# Shaping a minibinder against a DUF2264 protein

Our target was a DUF2264 domain-containing protein from Bacillota, possibly just one domain of it. The site lay mostly on helices, with loops contributing, and mixed aliphatic and aromatic side chains with some polar and charged ones.

The target sequence: MIKKYFTDLLEKLVLPLKEHYSEECANLYLGHTGAAFEDRTIPMEGFSRVLWGLVPLWVGGENIEDFSEIYAKGLSAGTNPNSKEYWGGFRNYDQKFVEIAAIAYGLLLAPDKLWEPLDDNVKKNLADFLLLSNSYEVSDNNWRLFPVLVNLALKSLSQPYDQHLIDFGLERLDSYYLGNGWYKDGVTEQRDYYIPFALHFYSLIYAKVC

The starting minibinder, 73 residues long: SRSAREIFDLVMFLGIFVALALLFDDDEALEELEKLVEEFLKRAKDSGDLRELAQLLQDLFDLFGRNVFFKRR

Co-folded model of the target and the binder:
């Protein structure tokens, strides 16, 4: 069974990461040398991007040991301005758009793991953090998917959202996806080589959810 | 033994395939993806060149994009 092959392998890869989360779980440390996380310019990358593997495991019915609690703790700390692990605000063309897209993906597909367990104040901080990103510009390329996912997640949770960013992003993505140049080389050159792959994946998820 | 970074990259990569498997009921497309994932893992084990890994990921993405695009049309 091909699904079991992938889920078994993915689970074996995820479990060892548990011991590498930061004290308040808002960061995942991946190594000392050569890793972008050592620069600390985007402190949340490790935390957010594991969700691309963890969320499908949760949707498939796997109870991945303490990870739901780790992520609830990390979301609490990362969105709280008073926490030492706060992810900080946004700026135009912020790399954190990539990171919040992964969080939005998890909120859309596994709200029972990433939203429902959260205290009300954490839910508010998370929704406010995601909504704040709508005030900043993304590149007019594959990044148009990220505000779409964020605002679809906010909408699905009955939180404030921006429908214009959904509609506009889908129009731009449709033009990119139908054209042969939907890959943008700049992102892959920065060790984010999975981003072009993720763009197709996010488009597929949107097509199935909507 | 792989570094934590390599494990992290593989988690992200394989998570996308699991999500796609959940979305598709096309066993033939999933078999082709399994073959490509096995090739990717073999080359990732043998290669330290991130450009080669990025190209393999793009080839896998093109395969999925074309299958979804054709079925959507």
């Amino acid at each position: 069974m091909i699904k079991k092959y992938f889920t078994d392998l993915l689970e074996k890869l995820v479990l060892p990461l548990k011991e590498h989360y930061s004290e308040e779980c808002a960061n995942l440390y991946l190594g000392h040398t050569g890793a972008a996380f050592e620069d600390r310019t985007i402190p949340m990358e490790g935390f957010s991007r594991v969700l691309w593997g963890l969320v499908p495991l949760w949707v498939g019915g796997e109870n991945i040991e303490d990870f739901s609690e780790i992520y609830a703790k990390g979301l609490s700390a990362g969105t709280n301005p008073n926490s030492k692990e706060y992810w900080g605000g946004f700026r135009n063309y912020d790399q954190k758009f990539v990171e919040i897209a992964a969080i939005a993906y998890g909120l859309l597909l596994a709200p029972d793991k990433l939203w429902e367990p959260l205290d009300d104040n954490v839910k508010k901080n998370l929704a406010d953090f995601l909504l704040l990103s709508n005030s900043y510009e993304v590149s007019d390329n594959n990044w148009r998917l990220f505000p779409v996912l964020v605002n679809l997640a906010l909408k699905s949770l009955s939180q404030p959202y921006d429908q214009h960013l959904i509609d506009f992003g889908l129009e731009r993505l449709d033009s990119y996806y139908l054209g042969n140049g939907w890959y943008k080389d700049g992102v892959t050159e920065q060790r984010d080589y999975y981003i072009p792959f993720a763009l197709h994946f996010y488009s597929l998820i949107y097509a199935k959810v909507c | 033994s792989r570094s934590a970074r390599e494990i992290f990259d593989l988690v992200m990569f394989l998570g996308i395939f699991v999500a796609l498997a959940l979305l598709f009921d096309d066993d033939e497309a999933l078999e082709e993806l399994e073959k490509l994932v096995e090739e990717f893992l073999k080359r990732a084990k043998d290669s330290g060149d991130l450009r080669e890994l990025a190209q393999l990921l793009q080839d896998l993405f093109d395969l999925f994009g074309r299958n979804v695009f054709f079925k959507r049309r």

Every structure and binding verdict here came from computation, with nothing measured. A script chose the mutations, and each mutant was built from and compared with the best design so far, the incumbent.

## The binder's third helix

We began with D62R, in a design for which no reliable placement on the target had emerged, so D62 had no contacts to assign. Binding rose, per the model, and the mutation was kept. Yet R62 made no consistent contact with the target, so the contacts did not explain the gain.

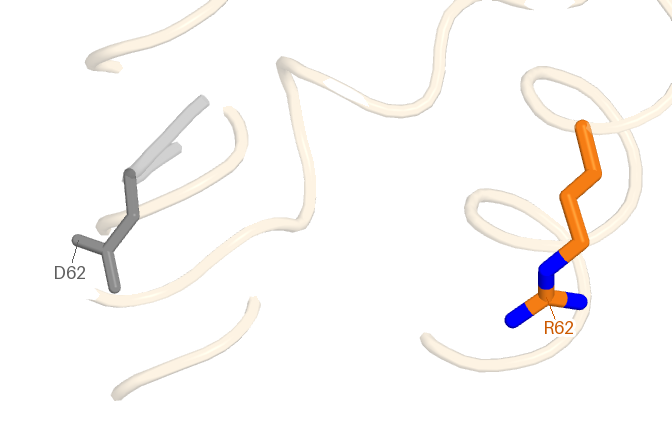
D62R, with the old binder laid onto the new pose, the old side chain gray and the new orange; target residues, blue in close-ups, were too distant to draw. Each close-up shows one of several predicted models, with close polar atoms joined by dashes; some don't hold up in repeat predictions, and the text doesn't count them.

## Along the binder's first helix

V18L enlarged a valine that rested against target F6, T7, L10 and P56. It would seem that this left predicted affinity higher, and the mutant became the incumbent. Leucine traded target T7 for K3 and L57. The binder shifted, bringing its V11 onto target V50 while its D25 lost a salt bridge to target K3. The longer side chain probably filled this largely nonpolar patch better.

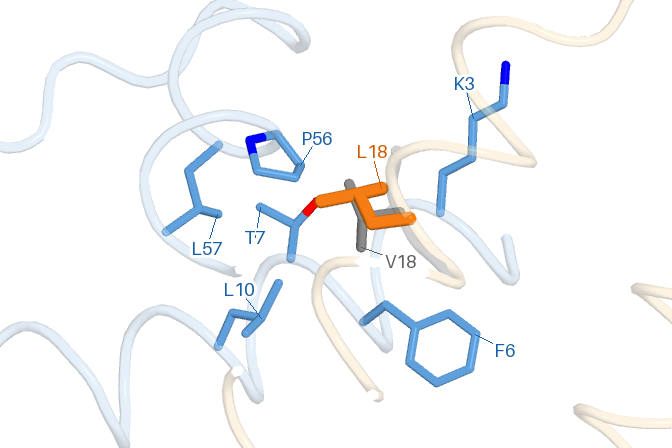
V18L among target K3, F6, T7, L10, P56 and L57.

V11G removed a side chain nestled against target L13, V14 and V50. This mutant's computed affinity was lower than the incumbent's, so valine stayed. Glycine only grazed target L10 and L13, and as the binder moved, its A4 and F8 lost contacts with target L30 and G46, respectively. Lost packing and glycine's tendency to loosen helices may both have contributed.

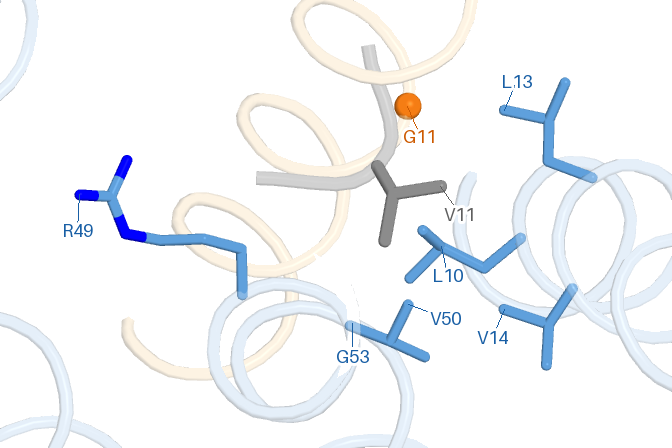
V11G beside target L10, L13, V14 and V50.

I16T put a small polar residue where isoleucine met the rings of target F197 and F201. With it, the modelled complex seemed about as tightly bound, and the incumbent stood. Threonine leaned on target H200 instead, perhaps making up for the packing it gave up.

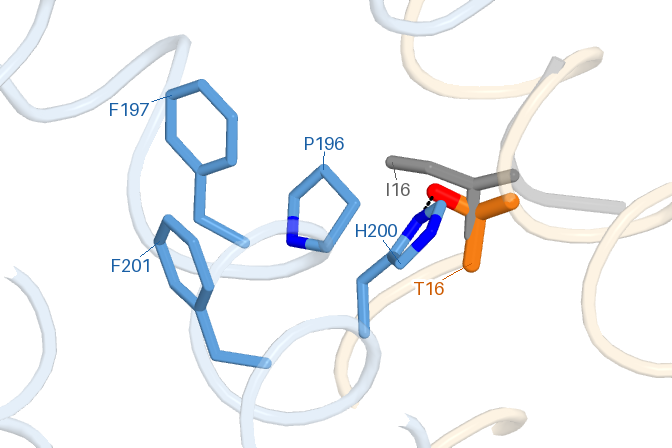
I16T near target P196, F197, H200 and F201.

A4H, near the start of the helix, replaced an alanine touching target L30. Predicted binding held steady, and the mutation was not adopted. Histidine touched the same leucine, suggesting room for a ring there but little to gain from one.

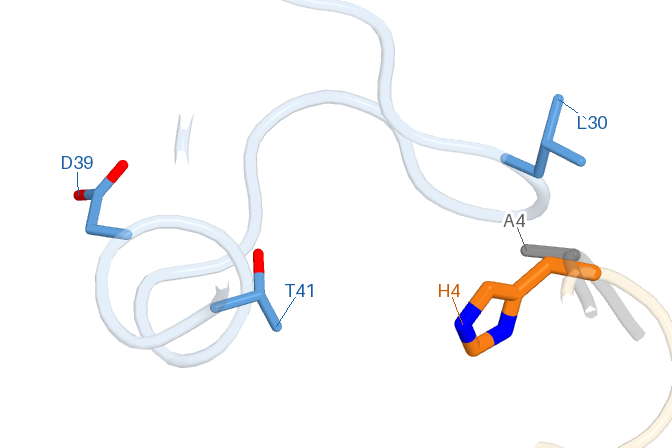
A4H with target L30, D39 and T41.

L18Y revisited the leucine lying against target K3, F6, L10, P56 and L57. Binding stayed about level, per the model, so leucine remained. Tyrosine covered much the same patch, exchanging target L57 for T7, while binder F17 came off target F6 and binder L22 off target P56. Both residues offered more nonpolar surface than valine, and leucine's share was apparently enough.

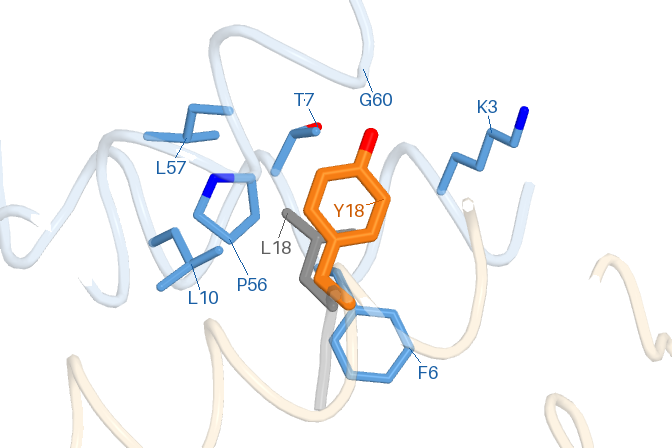
L18Y among target K3, F6, T7, L10, P56 and L57.

G15W put the largest side chain in place of a glycine that lightly brushed target L10, W52, G53 and P56. It would seem that this left predicted affinity far lower, and it was discarded. The mutant could no longer be placed with confidence. Most likely the helix ran so close to the target here that an indole ring had nowhere to go.

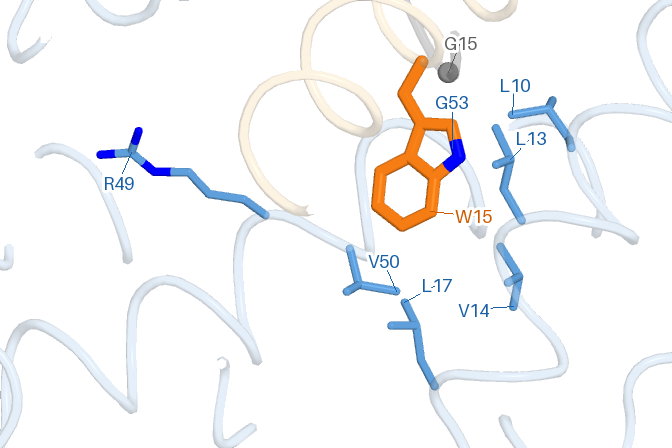
G15W with target L10, L13, V14, R49, V50 and G53.

L20E introduced a charge where leucine had skimmed target F201 and L204. The mutant's expected affinity fell below the incumbent's, and leucine stayed. Glutamate lay against target H200 and hydrogen-bonded to it, but the binder shifted, its F24 leaving target L204 and its F61 leaving target F197. The new bond probably could not repay the cost of drawing a carboxylate out of water beside nonpolar residues.

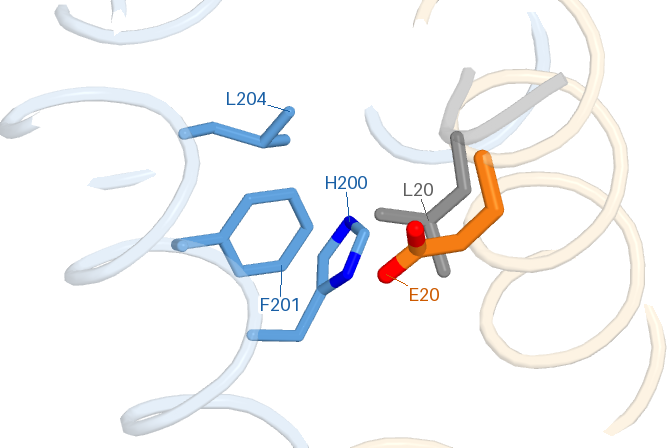
L20E beside target H200, F201 and L204.

L14S swapped a leucine touching target F6, L9 and L10 for a small polar residue. With serine, the modelled complex seemed more tightly bound, and this became the incumbent. S14 still met target F6 and L10, and a shift brought binder L10 onto target L13. Less bulk may have let the helix settle better, even against a hydrophobic surface.

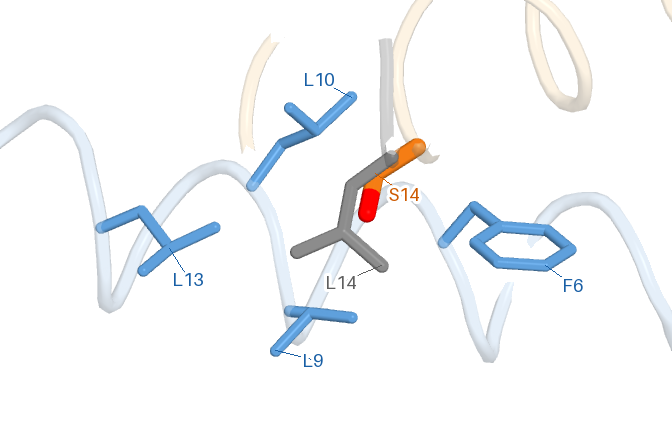
L14S facing target F6, L9, L10 and L13.

## The margins of the interface

R5E reversed a charge early in the first helix, where arginine had no lasting target partner. Predicted binding held steady, and arginine was retained. Glutamate made glancing contact with target R191 and Y193, and that tyrosine gained a hydrogen bond from binder D9 while losing its packing with binder R51. These small changes may have cancelled out.

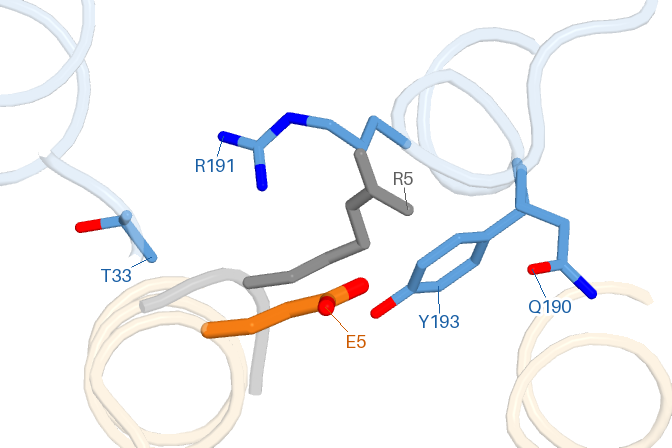
R5E near target T33, Q190, R191 and Y193.

F69A removed a ring that rested on target A207 from the loop near the binder's end. Binding was essentially unchanged, per the model, and the incumbent stood. Alanine just reached target L204, while binder L23 picked up target K208. The ring therefore looked dispensable.

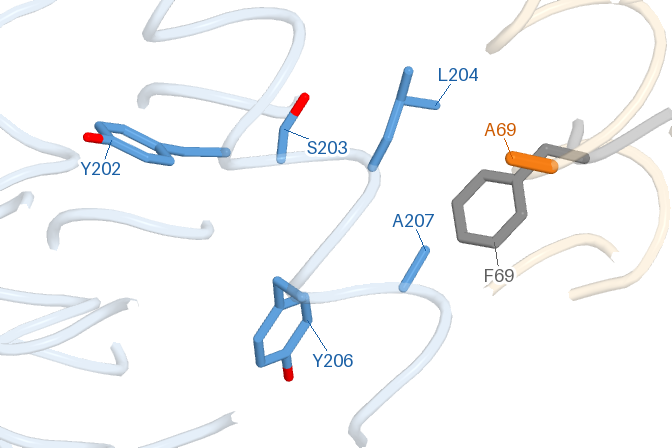
F69A near target S203, L204, Y206 and A207.

## The binder's first and second helices

F17V shrank a first-helix residue whose ring lay against target F6. It would seem that this left predicted affinity far higher, and the mutation was carried forward. Valine still touched target F6, but the binder repositioned, its F8 reaching target L28 and its S47 reaching target L9. As at position 14, trimming a side chain beside target F6 plausibly improved the fit elsewhere.

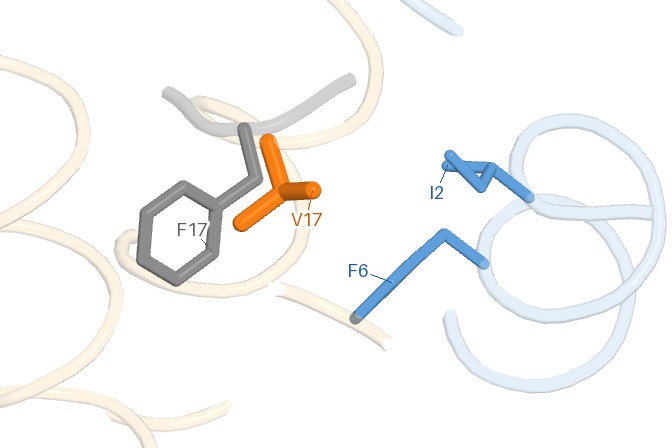
F17V beside target I2 and F6.

M12E placed an acid where methionine lay along target R49, W52 and Y194. This mutant's computed affinity was lower than the incumbent's, so methionine stayed. Glutamate formed a salt bridge with target R49 and kept W52, but lost Y194. In the shifted pose, binder F13, I16 and L20 came away from target F197, W52 and F201, respectively. The charge pair was apparently worth less than the packing against those aromatic rings.

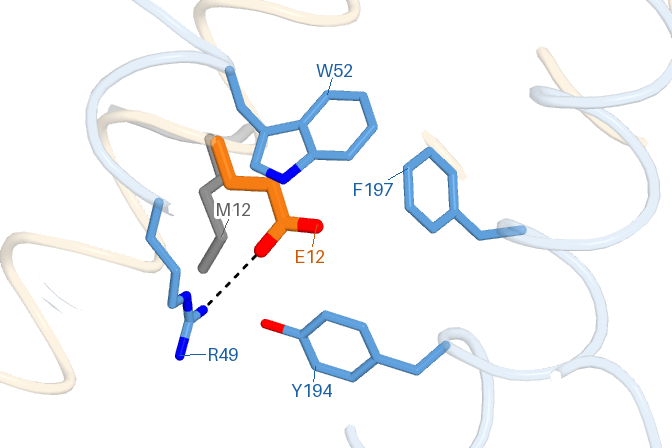
M12E among target R49, W52, Y194 and F197.

E38P changed a second-helix glutamate that had no regular contact with the target. With proline, the modelled complex seemed far more loosely bound, and the mutant was dropped. P38 found no steady partner either, yet binder F13 switched from target F197 to F6, and binder I16 and S47 lost contacts. Proline lacks the backbone hydrogen that helical bonding needs, so it probably distorted the scaffold behind the interface.

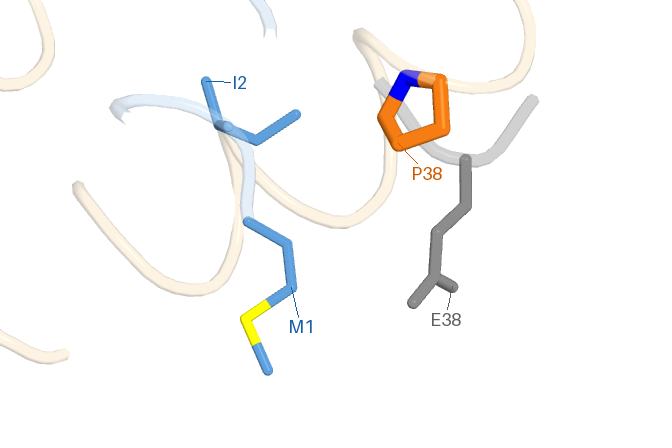
E38P with target M1 and I2.

V11A shortened the first-helix valine that still sat against target L13, V14 and V50. Predicted binding held about steady, and valine was kept. Alanine lightly touched target L10, L13, R49, V50, W52 and G53, and a shift brought binder I7 onto target L13 and L17. Its methyl group and preference for helices may explain why it was tolerated where glycine was not, though the two were tried on different incumbents.

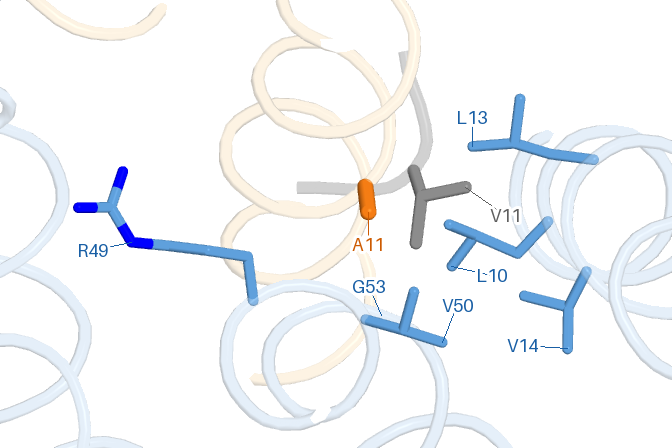
V11A among target L10, L13, V14, R49, V50 and G53.

## The whole interface

The best design was the F17V mutant, which also carried D62R, V18L and L14S. It had a confidently modelled interface and was predicted to bind far better than the start.

Its sequence: SRSAREIFDLVMFSGIVLALALLFDDDEALEELEKLVEEFLKRAKDSGDLRELAQLLQDLFRLFGRNVFFKRR

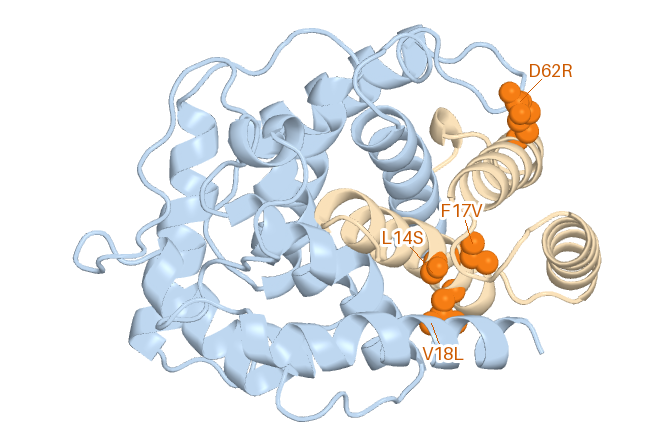
The final complex, with the target pale blue, the binder pale orange and side chains that differ from the start as orange spheres.

So what did this target want? In the predictions, the binder's first helix carried most of the interface: F8 and V11 met target V50, M12 and I16 met target W52, and L18, A19 and L22 gathered around target P56. The second helix covered target I2, Y5 and F6, and the third lay over target F197 and L204. Arginine was favored over aspartate at binder position 62 and eventually touched target W182, though its original benefit went unexplained.

Along the first helix, the predictions favored a mostly nonpolar face with carefully graded sizes: valine or alanine at 11, methionine at 12, a small serine at 14, glycine at 15, a compact valine at 17, and a larger leucine or tyrosine at 18. Binder positions 4, 5, 16 and 69 tolerated the substitutions tried. The predictions argued against great bulk at 15, glycine at 11, proline at 38, and glutamate at 12 or 20, even where it offered a salt bridge or hydrogen bond.